# Designing a nanobody against an Lrp family regulator

An arginine stands on one helix of the target, a long, charged side chain among alanine, phenylalanine and histidine neighbours. The protein is a DNA-binding transcriptional regulator of the Lrp family from Micromonospora krabiensis, and the sequence used may be a single domain of it.

Target sequence: MRWRRRRPRYRACLRRVRRLEAEGVITGYTAVVNPAKLGRGFEVLLHVDLAPMAFTAVEAFAHRIAAMDEVVELRRMFGIPDYLIRVQIADMDAYERWLTTQLLGAPAIARADSRMTMKLIKPAR

Starting nanobody: EVQLVESGGGLVQAGGSLRLSCVASGITIENNFLAWYRQPPGNERDWVATIRKKHAAYADSVKGRFTVSRDNAKNTLYLQMNSLEPEDTATYYCWDENNDIWGQGTLVTVSS

The two are predicted to dock like this:
Amino acid sequence: MRWRRRRPRYRACLRRVRRLEAEGVITGYTAVVNPAKLGRGFEVLLHVDLAPMAFTAVEAFAHRIAAMDEVVELRRMFGIPDYLIRVQIADMDAYERWLTTQLLGAPAIARADSRMTMKLIKPAR
Amino acid sequence: EVQLVESGGGLVQAGGSLRLSCVASGITIENNFLAWYRQPPGNERDWVATIRKKHAAYADSVKGRFTVSRDNAKNTLYLQMNSLEPEDTATYYCWDENNDIWGQGTLVTVSS
Repeated sequence: MRWRRRRPRYRACLRRVRRLEAEGVITGYTAVVNPAKLGRGFEVLLHVDLAPMAFTAVEAFAHRIAAMDEVVELRRMFGIPDYLIRVQIADMDAYERWLTTQLLGAPAIARADSRMTMKLIKPAR
Repeated sequence: EVQLVESGGGLVQAGGSLRLSCVASGITIENNFLAWYRQPPGNERDWVATIRKKHAAYADSVKGRFTVSRDNAKNTLYLQMNSLEPEDTATYYCWDENNDIWGQGTLVTVSS
């Protein structure tokens, strides 16, 4: 019995992927992880409006927030809010402690609005 | 009139320890967000640690080696630096976030 052998097409696909990487079309790879399996199943989309402060003080505040493990995304926005912060943490009690010890009372914050997801219909890719 | 003054910097061998102090005057720091930042030679200023009341947060690079604390009676912020590495060489600054006041810095040099 004889059957046709084909060269694997993955070599051509790999060259295309490497080209996309070299051109910067593909900038990286990531796993999609279930946060609940990491003990971080409570998610808050925190909206922050900034108080008037010097630019360098606002930058220092933002760097501190960005360095926290609970903060999985920090965006400076045009319009409202000034910052959008995605927080993943163990539960409501942990969020309340994080918020009150690390965020509330900071002079850069004029307002903070915590928004919990009701239902995730389509996750980000 | 309001100022923060750092002290305690110096030259230390790798594996050594230093304690930095930041004395506040003209303000009471008890309820403020107080931070340590550092600027390595030729680099940007990096966050090290923040404390408010008893709650501290640390950059990953210093967790387990550095401890921030304060003494309200002395109106002083501390940074205890243990197991120092050459990469910890920097000018260290304290910052009162609430008043937006920076100290003038204290140089820490860690030799190998």

All structures and binding effects described here were computed, and none was measured. In each round, a script made substitutions in the baseline, the best design so far. Substituted positions always belong to the binder, and numbering runs sequentially along each chain, without an antibody scheme.

1. The first round changed F to R at position 33, in CDR1. The starting design had no reliable placement on the target, so F33 had no assignable partners. The predicted effect was negative. The variant could not be placed either, leaving no contacts to explain the result.

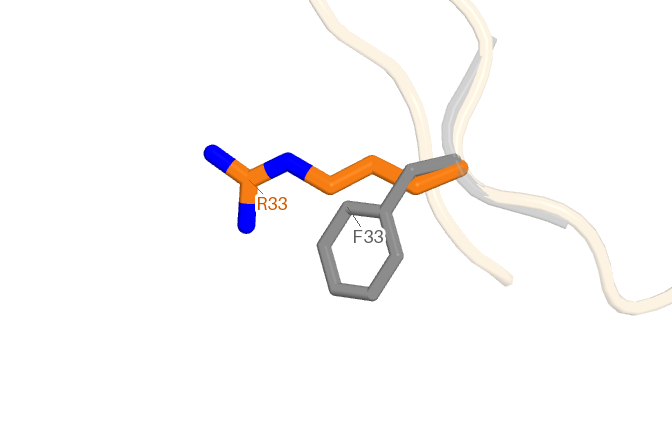
F to R at position 33, with the old side chain gray and the new one orange; target residues, blue in close-ups, are too distant to appear here. Each close-up shows one of several predicted models, with close polar atoms joined by dashes; some don't hold up in repeat predictions, and the text doesn't count them.

2. In CDR3, W to Y at position 95 replaced another residue with unknown partners. This variant was predicted to bind worse. Its position on the target remained uncertain, and the starting design was kept.

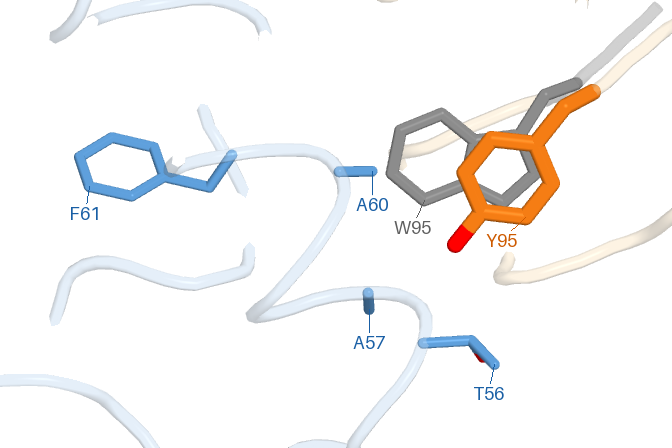
W to Y at position 95, near target T56, A57, A60 and F61.

3. Next came D to L at position 100, removing a CDR3 acid that had no defined contacts. The predicted effect was positive, and this design became the baseline. The nanobody now took a definite position, with L100 against target M53. Leucine probably suited that nonpolar side chain better than aspartate, whose charge is costly to remove from water.

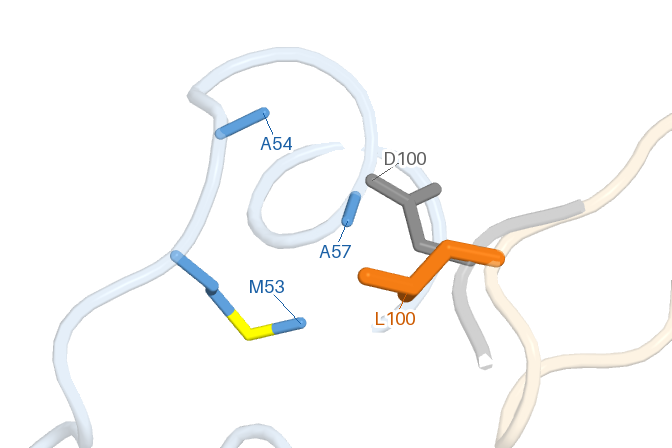
D to L at position 100, near target M53, A54 and A57.

4. The substitution E to D at position 97 shortened a CDR3 residue that formed a salt bridge with target R64 and rested on target P107. The variant was predicted to bind far worse, and no dependable complex emerged. Aspartate keeps the charge but is one methylene shorter, which suggests that reach mattered.

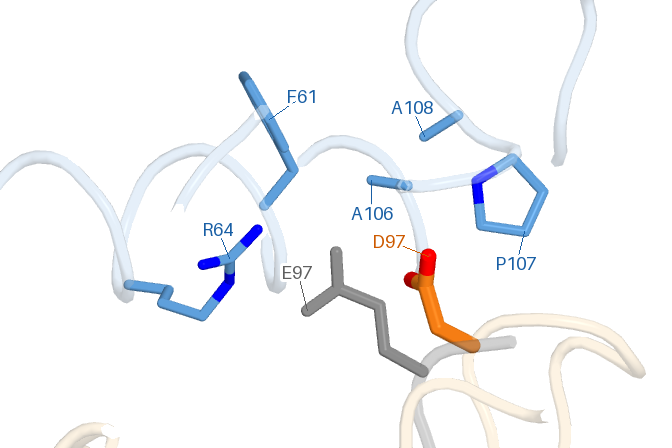
E to D at position 97, near target F61, R64 and P107.

5. In CDR2, A to L at position 56 enlarged a residue with no lasting target contact. Predicted binding was essentially unchanged, and alanine stayed. Leucine found no partner either, although binder E97 lost its packing against target P107.

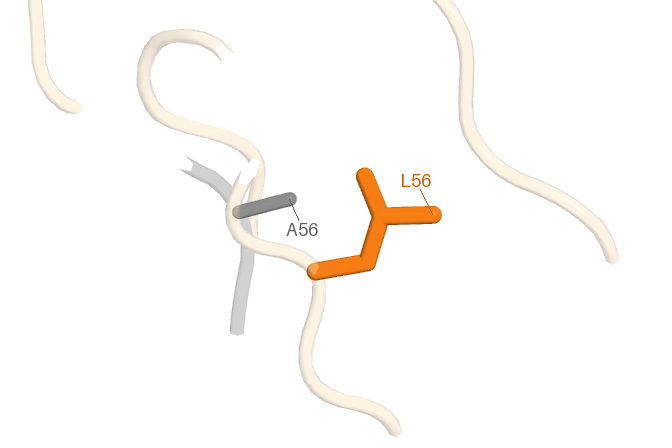
A to L at position 56, with no target residue close enough to draw.

6. This round combined W to Y at position 95, N to I at position 98 and L to P at position 100. In the baseline, W95 lay on target A57 and A60, N98 hydrogen-bonded to the backbone of target G105, and L100 met target M53. The predicted effect was strongly negative, with no reliable placement. A smaller ring, a lost hydrogen bond or proline's constraint on the loop could each have contributed.

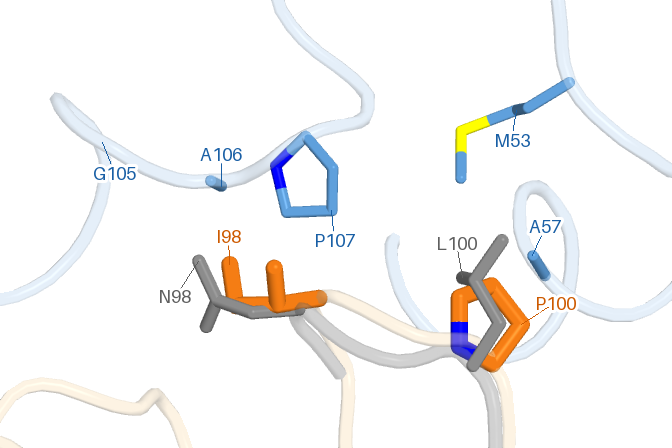
N to I at position 98 and L to P at position 100, near target M53, G105 and P107.

7. The substitutions were R to I at position 52, E to V at position 97 and N to I at position 98. R52 and N98 hydrogen-bonded to the target backbone at T100 and G105, respectively, while E97 paired with target R64. The design was predicted to bind much worse and had no settled orientation. These nonpolar side chains could not make the same bonds, though their separate costs were unresolved.

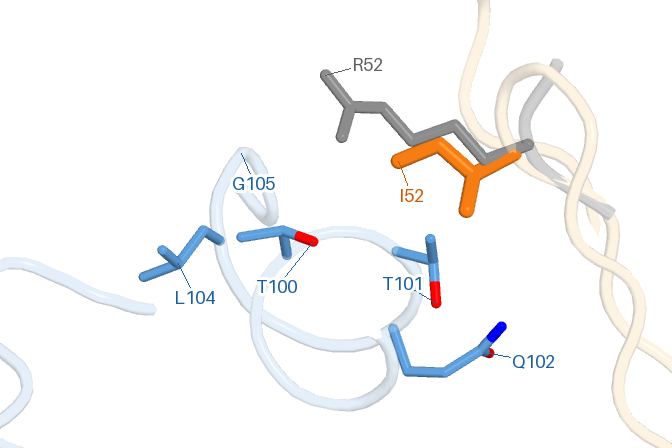
R to I at position 52, near target T100, T101 and Q102.

8. H to D at position 55 was tried with A to L at position 56 and L to Y at position 100. H55 touched target T101, A56 had no regular partner, and L100 touched target M53. The predicted effect was neutral, so the baseline stood. D55 still met target T101, L56 stayed free, and Y100 covered target M53 and A57. Binder N98 traded its hydrogen bond for packing on target P107. Position 100 apparently had room for a ring.

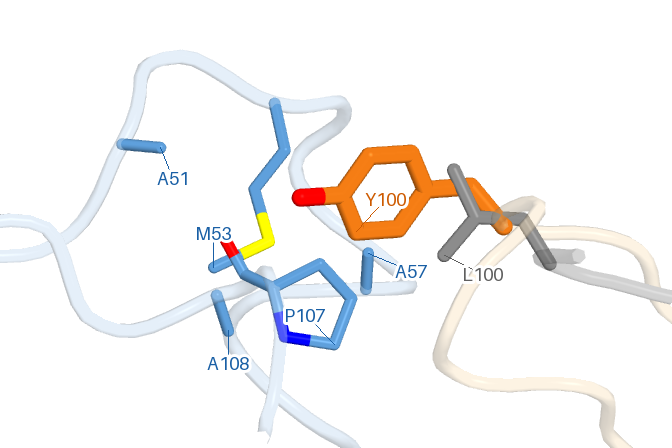
L to Y at position 100, near target M53, A57 and P107.

9. F to W at position 33 enlarged a ring that lay against target T101, Q102, G105 and A106. The variant was predicted to bind better and was carried forward. W33 packed against target R64 and Q102. Binder Y37, E97 and L100 gained packing on target H63, R64 and P107, respectively, while E97 left P107 and binder N98 lost its backbone bond. The broader indole may have helped by spanning the gap between the target's R64 and Q102.

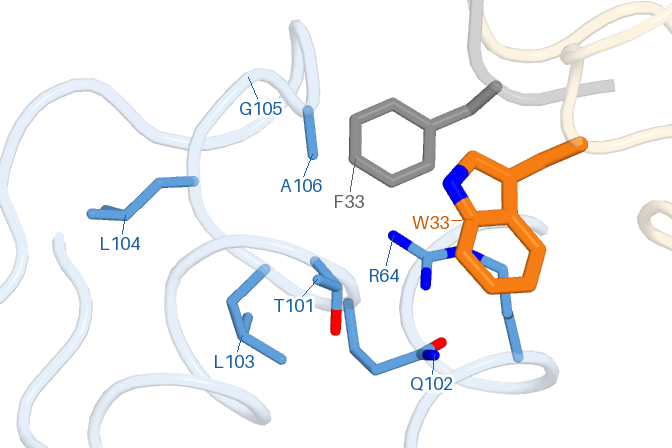
F to W at position 33, near target R64, Q102, G105 and A106.

10. This round made N to D at position 31, R to L at position 52 and K to P at position 54. R52 by now only grazed target T101, and the others had no persistent contacts. The predicted effect was positive, and all three entered the baseline. L52 settled against target R64, A67 and M68, while D31 and P54 stayed unengaged. Binder E97 gained target F61, and binder E44 no longer sat near the like charge of target E59. Nonpolar packing and less positive charge near target R64 plausibly helped, but no substitution was tested alone.

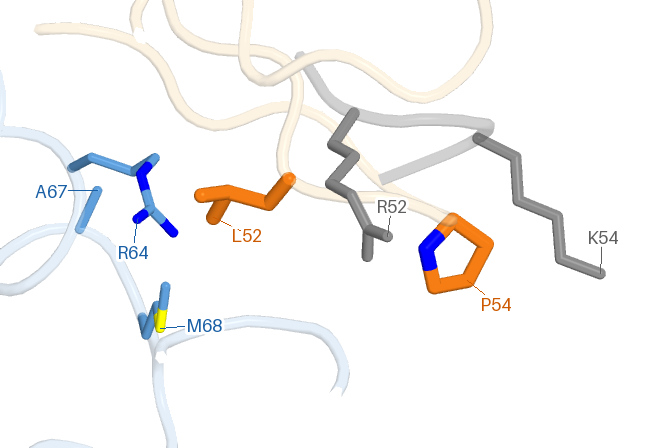
R to L at position 52 and K to P at position 54, with target R64, A67 and M68.

11. L to M at position 52 came with E to W at position 97 and N to Y at position 98. L52 lay on target R64, A67 and M68, E97 engaged target F61 and R64, and N98 brushed target P107. Predicted binding was far worse, and the complex became uncertain. Losing the acid that paired with target R64 was one likely cause.

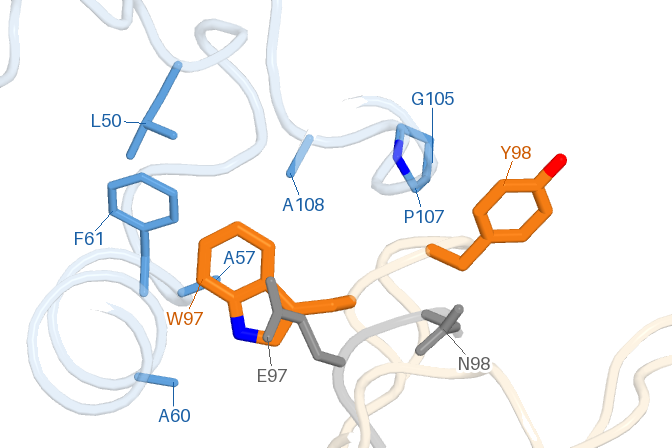
E to W at position 97 and N to Y at position 98, near target F61, G105 and P107.

12. L to G at position 52 and L to Q at position 100 replaced the leucines covering target R64, A67 and M68, and target M53 and P107. The predicted effect was large and negative. G52 made no stable contact, whereas Q100 kept the same partners. Binder W33 shifted from target Q102, G105 and A106 to M68, and binder Y37 hydrogen-bonded to the backbone of target A60. Both the missing side chain and the polar amide may have weakened nonpolar packing.

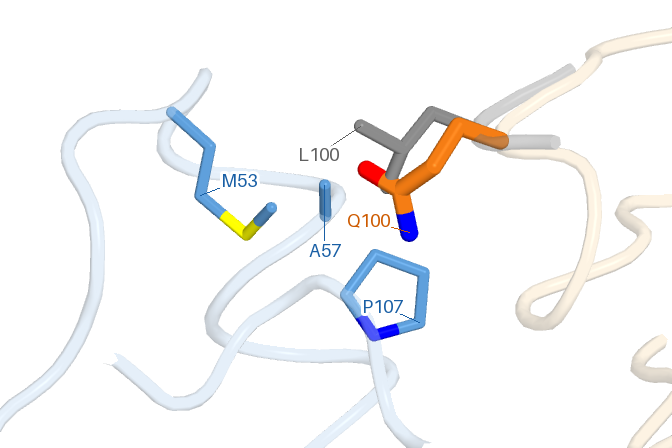
L to Q at position 100, near target M53, A57 and P107.

13. A single substitution, E to R at position 97, reversed the charge of the residue that lay on target F61 and bridged to target R64. The nanobody was predicted to bind far worse and could not be placed reliably. Repulsion had probably replaced attraction.

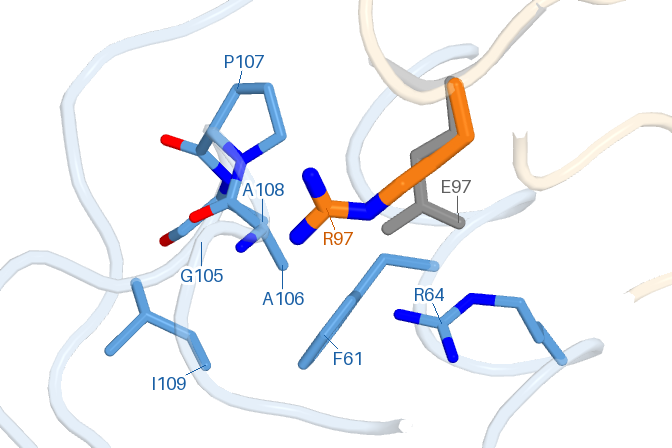
E to R at position 97, near target F61, R64 and P107.

14. N to D at position 32 was paired with L to D at position 100. N32 had no consistent partner, while L100 rested on target M53 and P107. A strongly negative effect was predicted, with no clear binding arrangement. This fitted the preference for leucine over aspartate in round 3, although D32 may also have contributed.

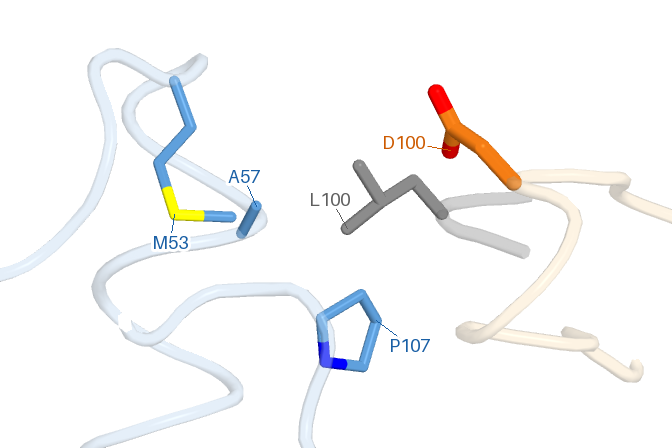
L to D at position 100, near target M53, A57 and P107.

15. The next variant carried T to S at position 28, W to Y at position 33 and L to Q at position 100. T28 made no sustained contact, W33 now covered target R64, Q102, G105 and A106, and L100 met target M53 and P107. It was predicted to bind much worse. S28 stayed free, and Y33 kept the ring's partners while adding hydrogen bonds to the target backbone at T101 and Q102. However, Q100 lost target M53, and binder Y37 and E97 lost packing on target H63 and R64. The new bonds apparently did not offset the lost packing.

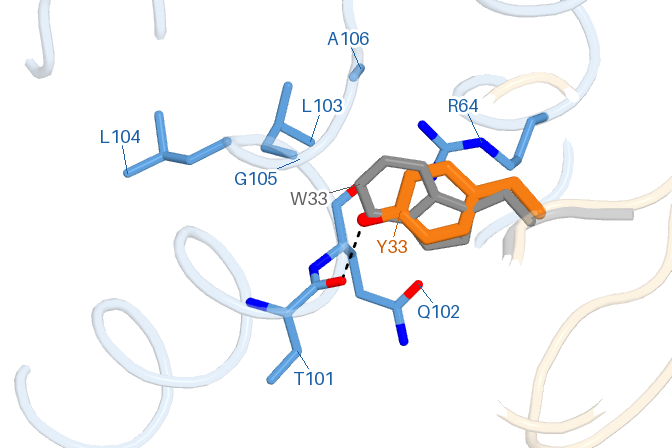
W to Y at position 33, near target R64, T101, Q102 and G105.

16. In CDR2, T to I at position 50 accompanied A to V at position 57. T50 touched target R64, and binder A57 only just reached target A67. The pair was predicted to bind better and joined the baseline. I50 packed against target H63 and R64, and V57 rested against target A67. The larger nonpolar side chains probably filled space along the helix, though their shares of the gain were unknown.

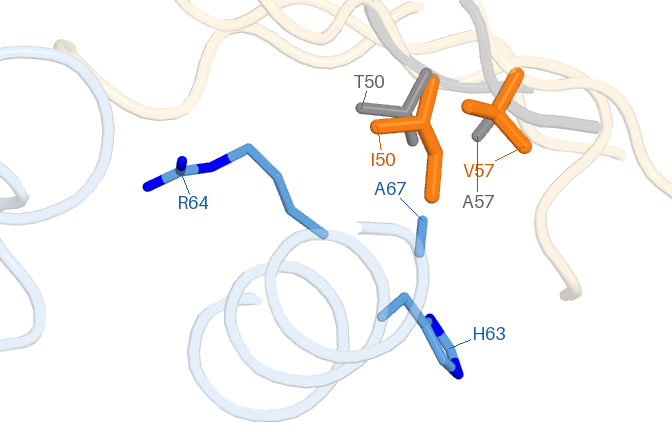
T to I at position 50 and A to V at position 57, near target H63, R64 and A67.

17. W to Y at position 33 was combined with I to T at position 50. W33 lay on target R64, Q102, G105 and A106, and I50 on target H63 and R64. The predicted effect was strongly negative. Y33 retained those partners and hydrogen-bonded to the backbone of target T101, but T50 reached only target R64. Binder Y37 lost its packing and hydrogen bond with target H63, and binder L52 lost target R64. Thinner coverage of the helix again seemed to outweigh a new hydrogen bond.

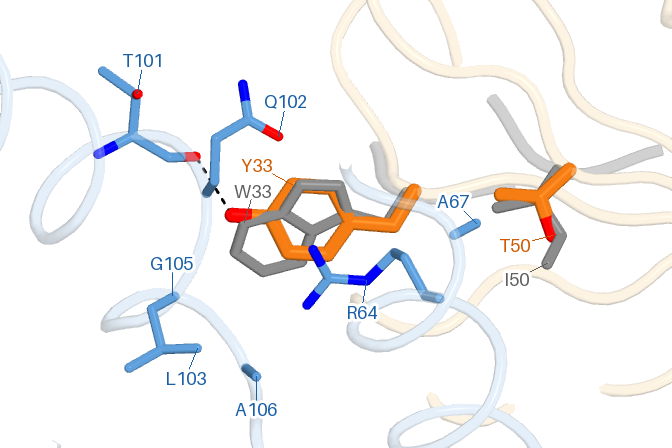
W to Y at position 33 and I to T at position 50, near target R64, T101 and Q102.

18. This round made L to Y at position 52, K to V at position 53 and E to W at position 97. L52 touched target R64, A67 and M68, the K53 backbone hydrogen-bonded to target Q102, and E97 engaged target F61 and R64. The variant was predicted to bind far worse, without a trustworthy placement. The missing salt bridge or the added bulk could have been responsible.

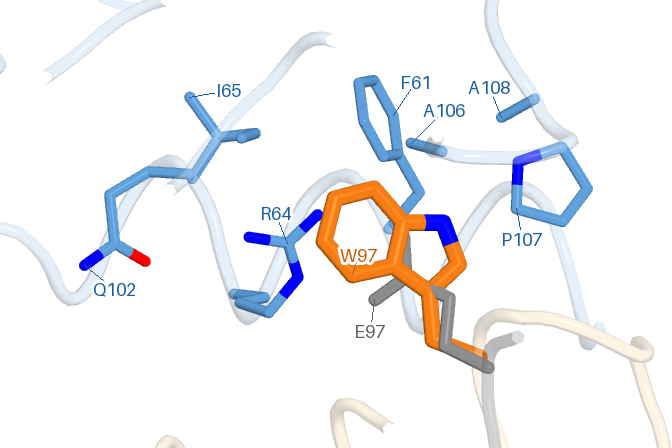
E to W at position 97, near target F61, R64 and P107.

19. CDR3 received E to Y at position 97, N to Y at position 98 and L to R at position 100. E97 met target F61 and R64, N98 skimmed target P107, and L100 covered target M53 and P107. The predicted effect was heavily negative, leaving the complex undefined. Removing the acid and bringing charge to a nonpolar patch were both plausible causes.

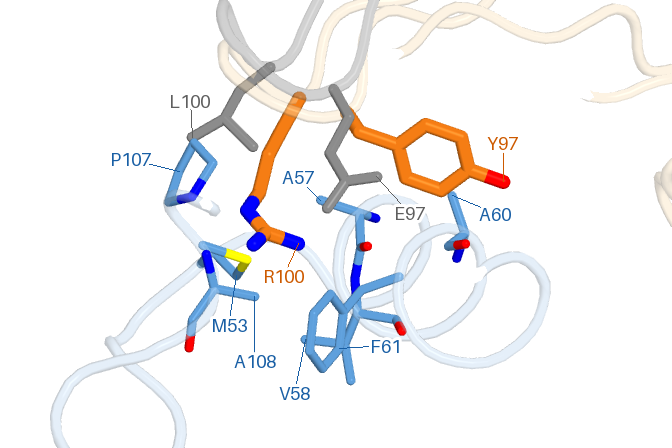
L to R at position 100 and E to Y at position 97, near target M53, F61 and P107.

The best design was the baseline from round 16, carrying D31, W33, I50, L52, P54, V57 and L100. It was predicted to bind far better than the start, with a confidently modelled interface.

Final sequence: EVQLVESGGGLVQAGGSLRLSCVASGITIEDNWLAWYRQPPGNERDWVAIILKPHAVYADSVKGRFTVSRDNAKNTLYLQMNSLEPEDTATYYCWDENNLIWGQGTLVTVSS

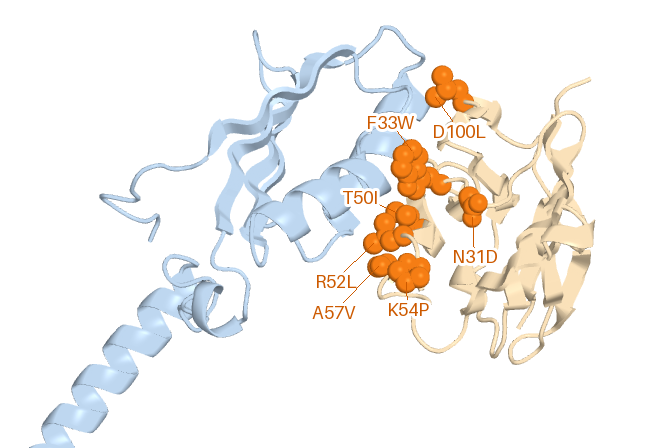
The final complex, with the target pale blue, the binder pale orange and side chains that differ from the start as orange spheres.

The predictions favored a binder that surrounds target R64, with glutamate at position 97 pairing with its charge and W33, I50 and L52 packed around it. They also favored nonpolar side chains on the neighbouring surface: L52 on target A67 and M68, V57 on target A67, and L100 on target M53 and P107. Unchanged aromatics completed the modelled interface, with W95 on target A57 and A60, framework Y37 and W47 on target H63, and framework W102 on target T56.

The clearest changes to avoid were shortening the acid at position 97 or reversing its charge. The predictions also disfavored arginine at 33, tyrosine at 95 and aspartate at 100, along with combinations that shrank positions 33, 50 or 52 or put glutamine or arginine at 100. Designs that kept their packing were favored over those that gave it up while gaining hydrogen bonds.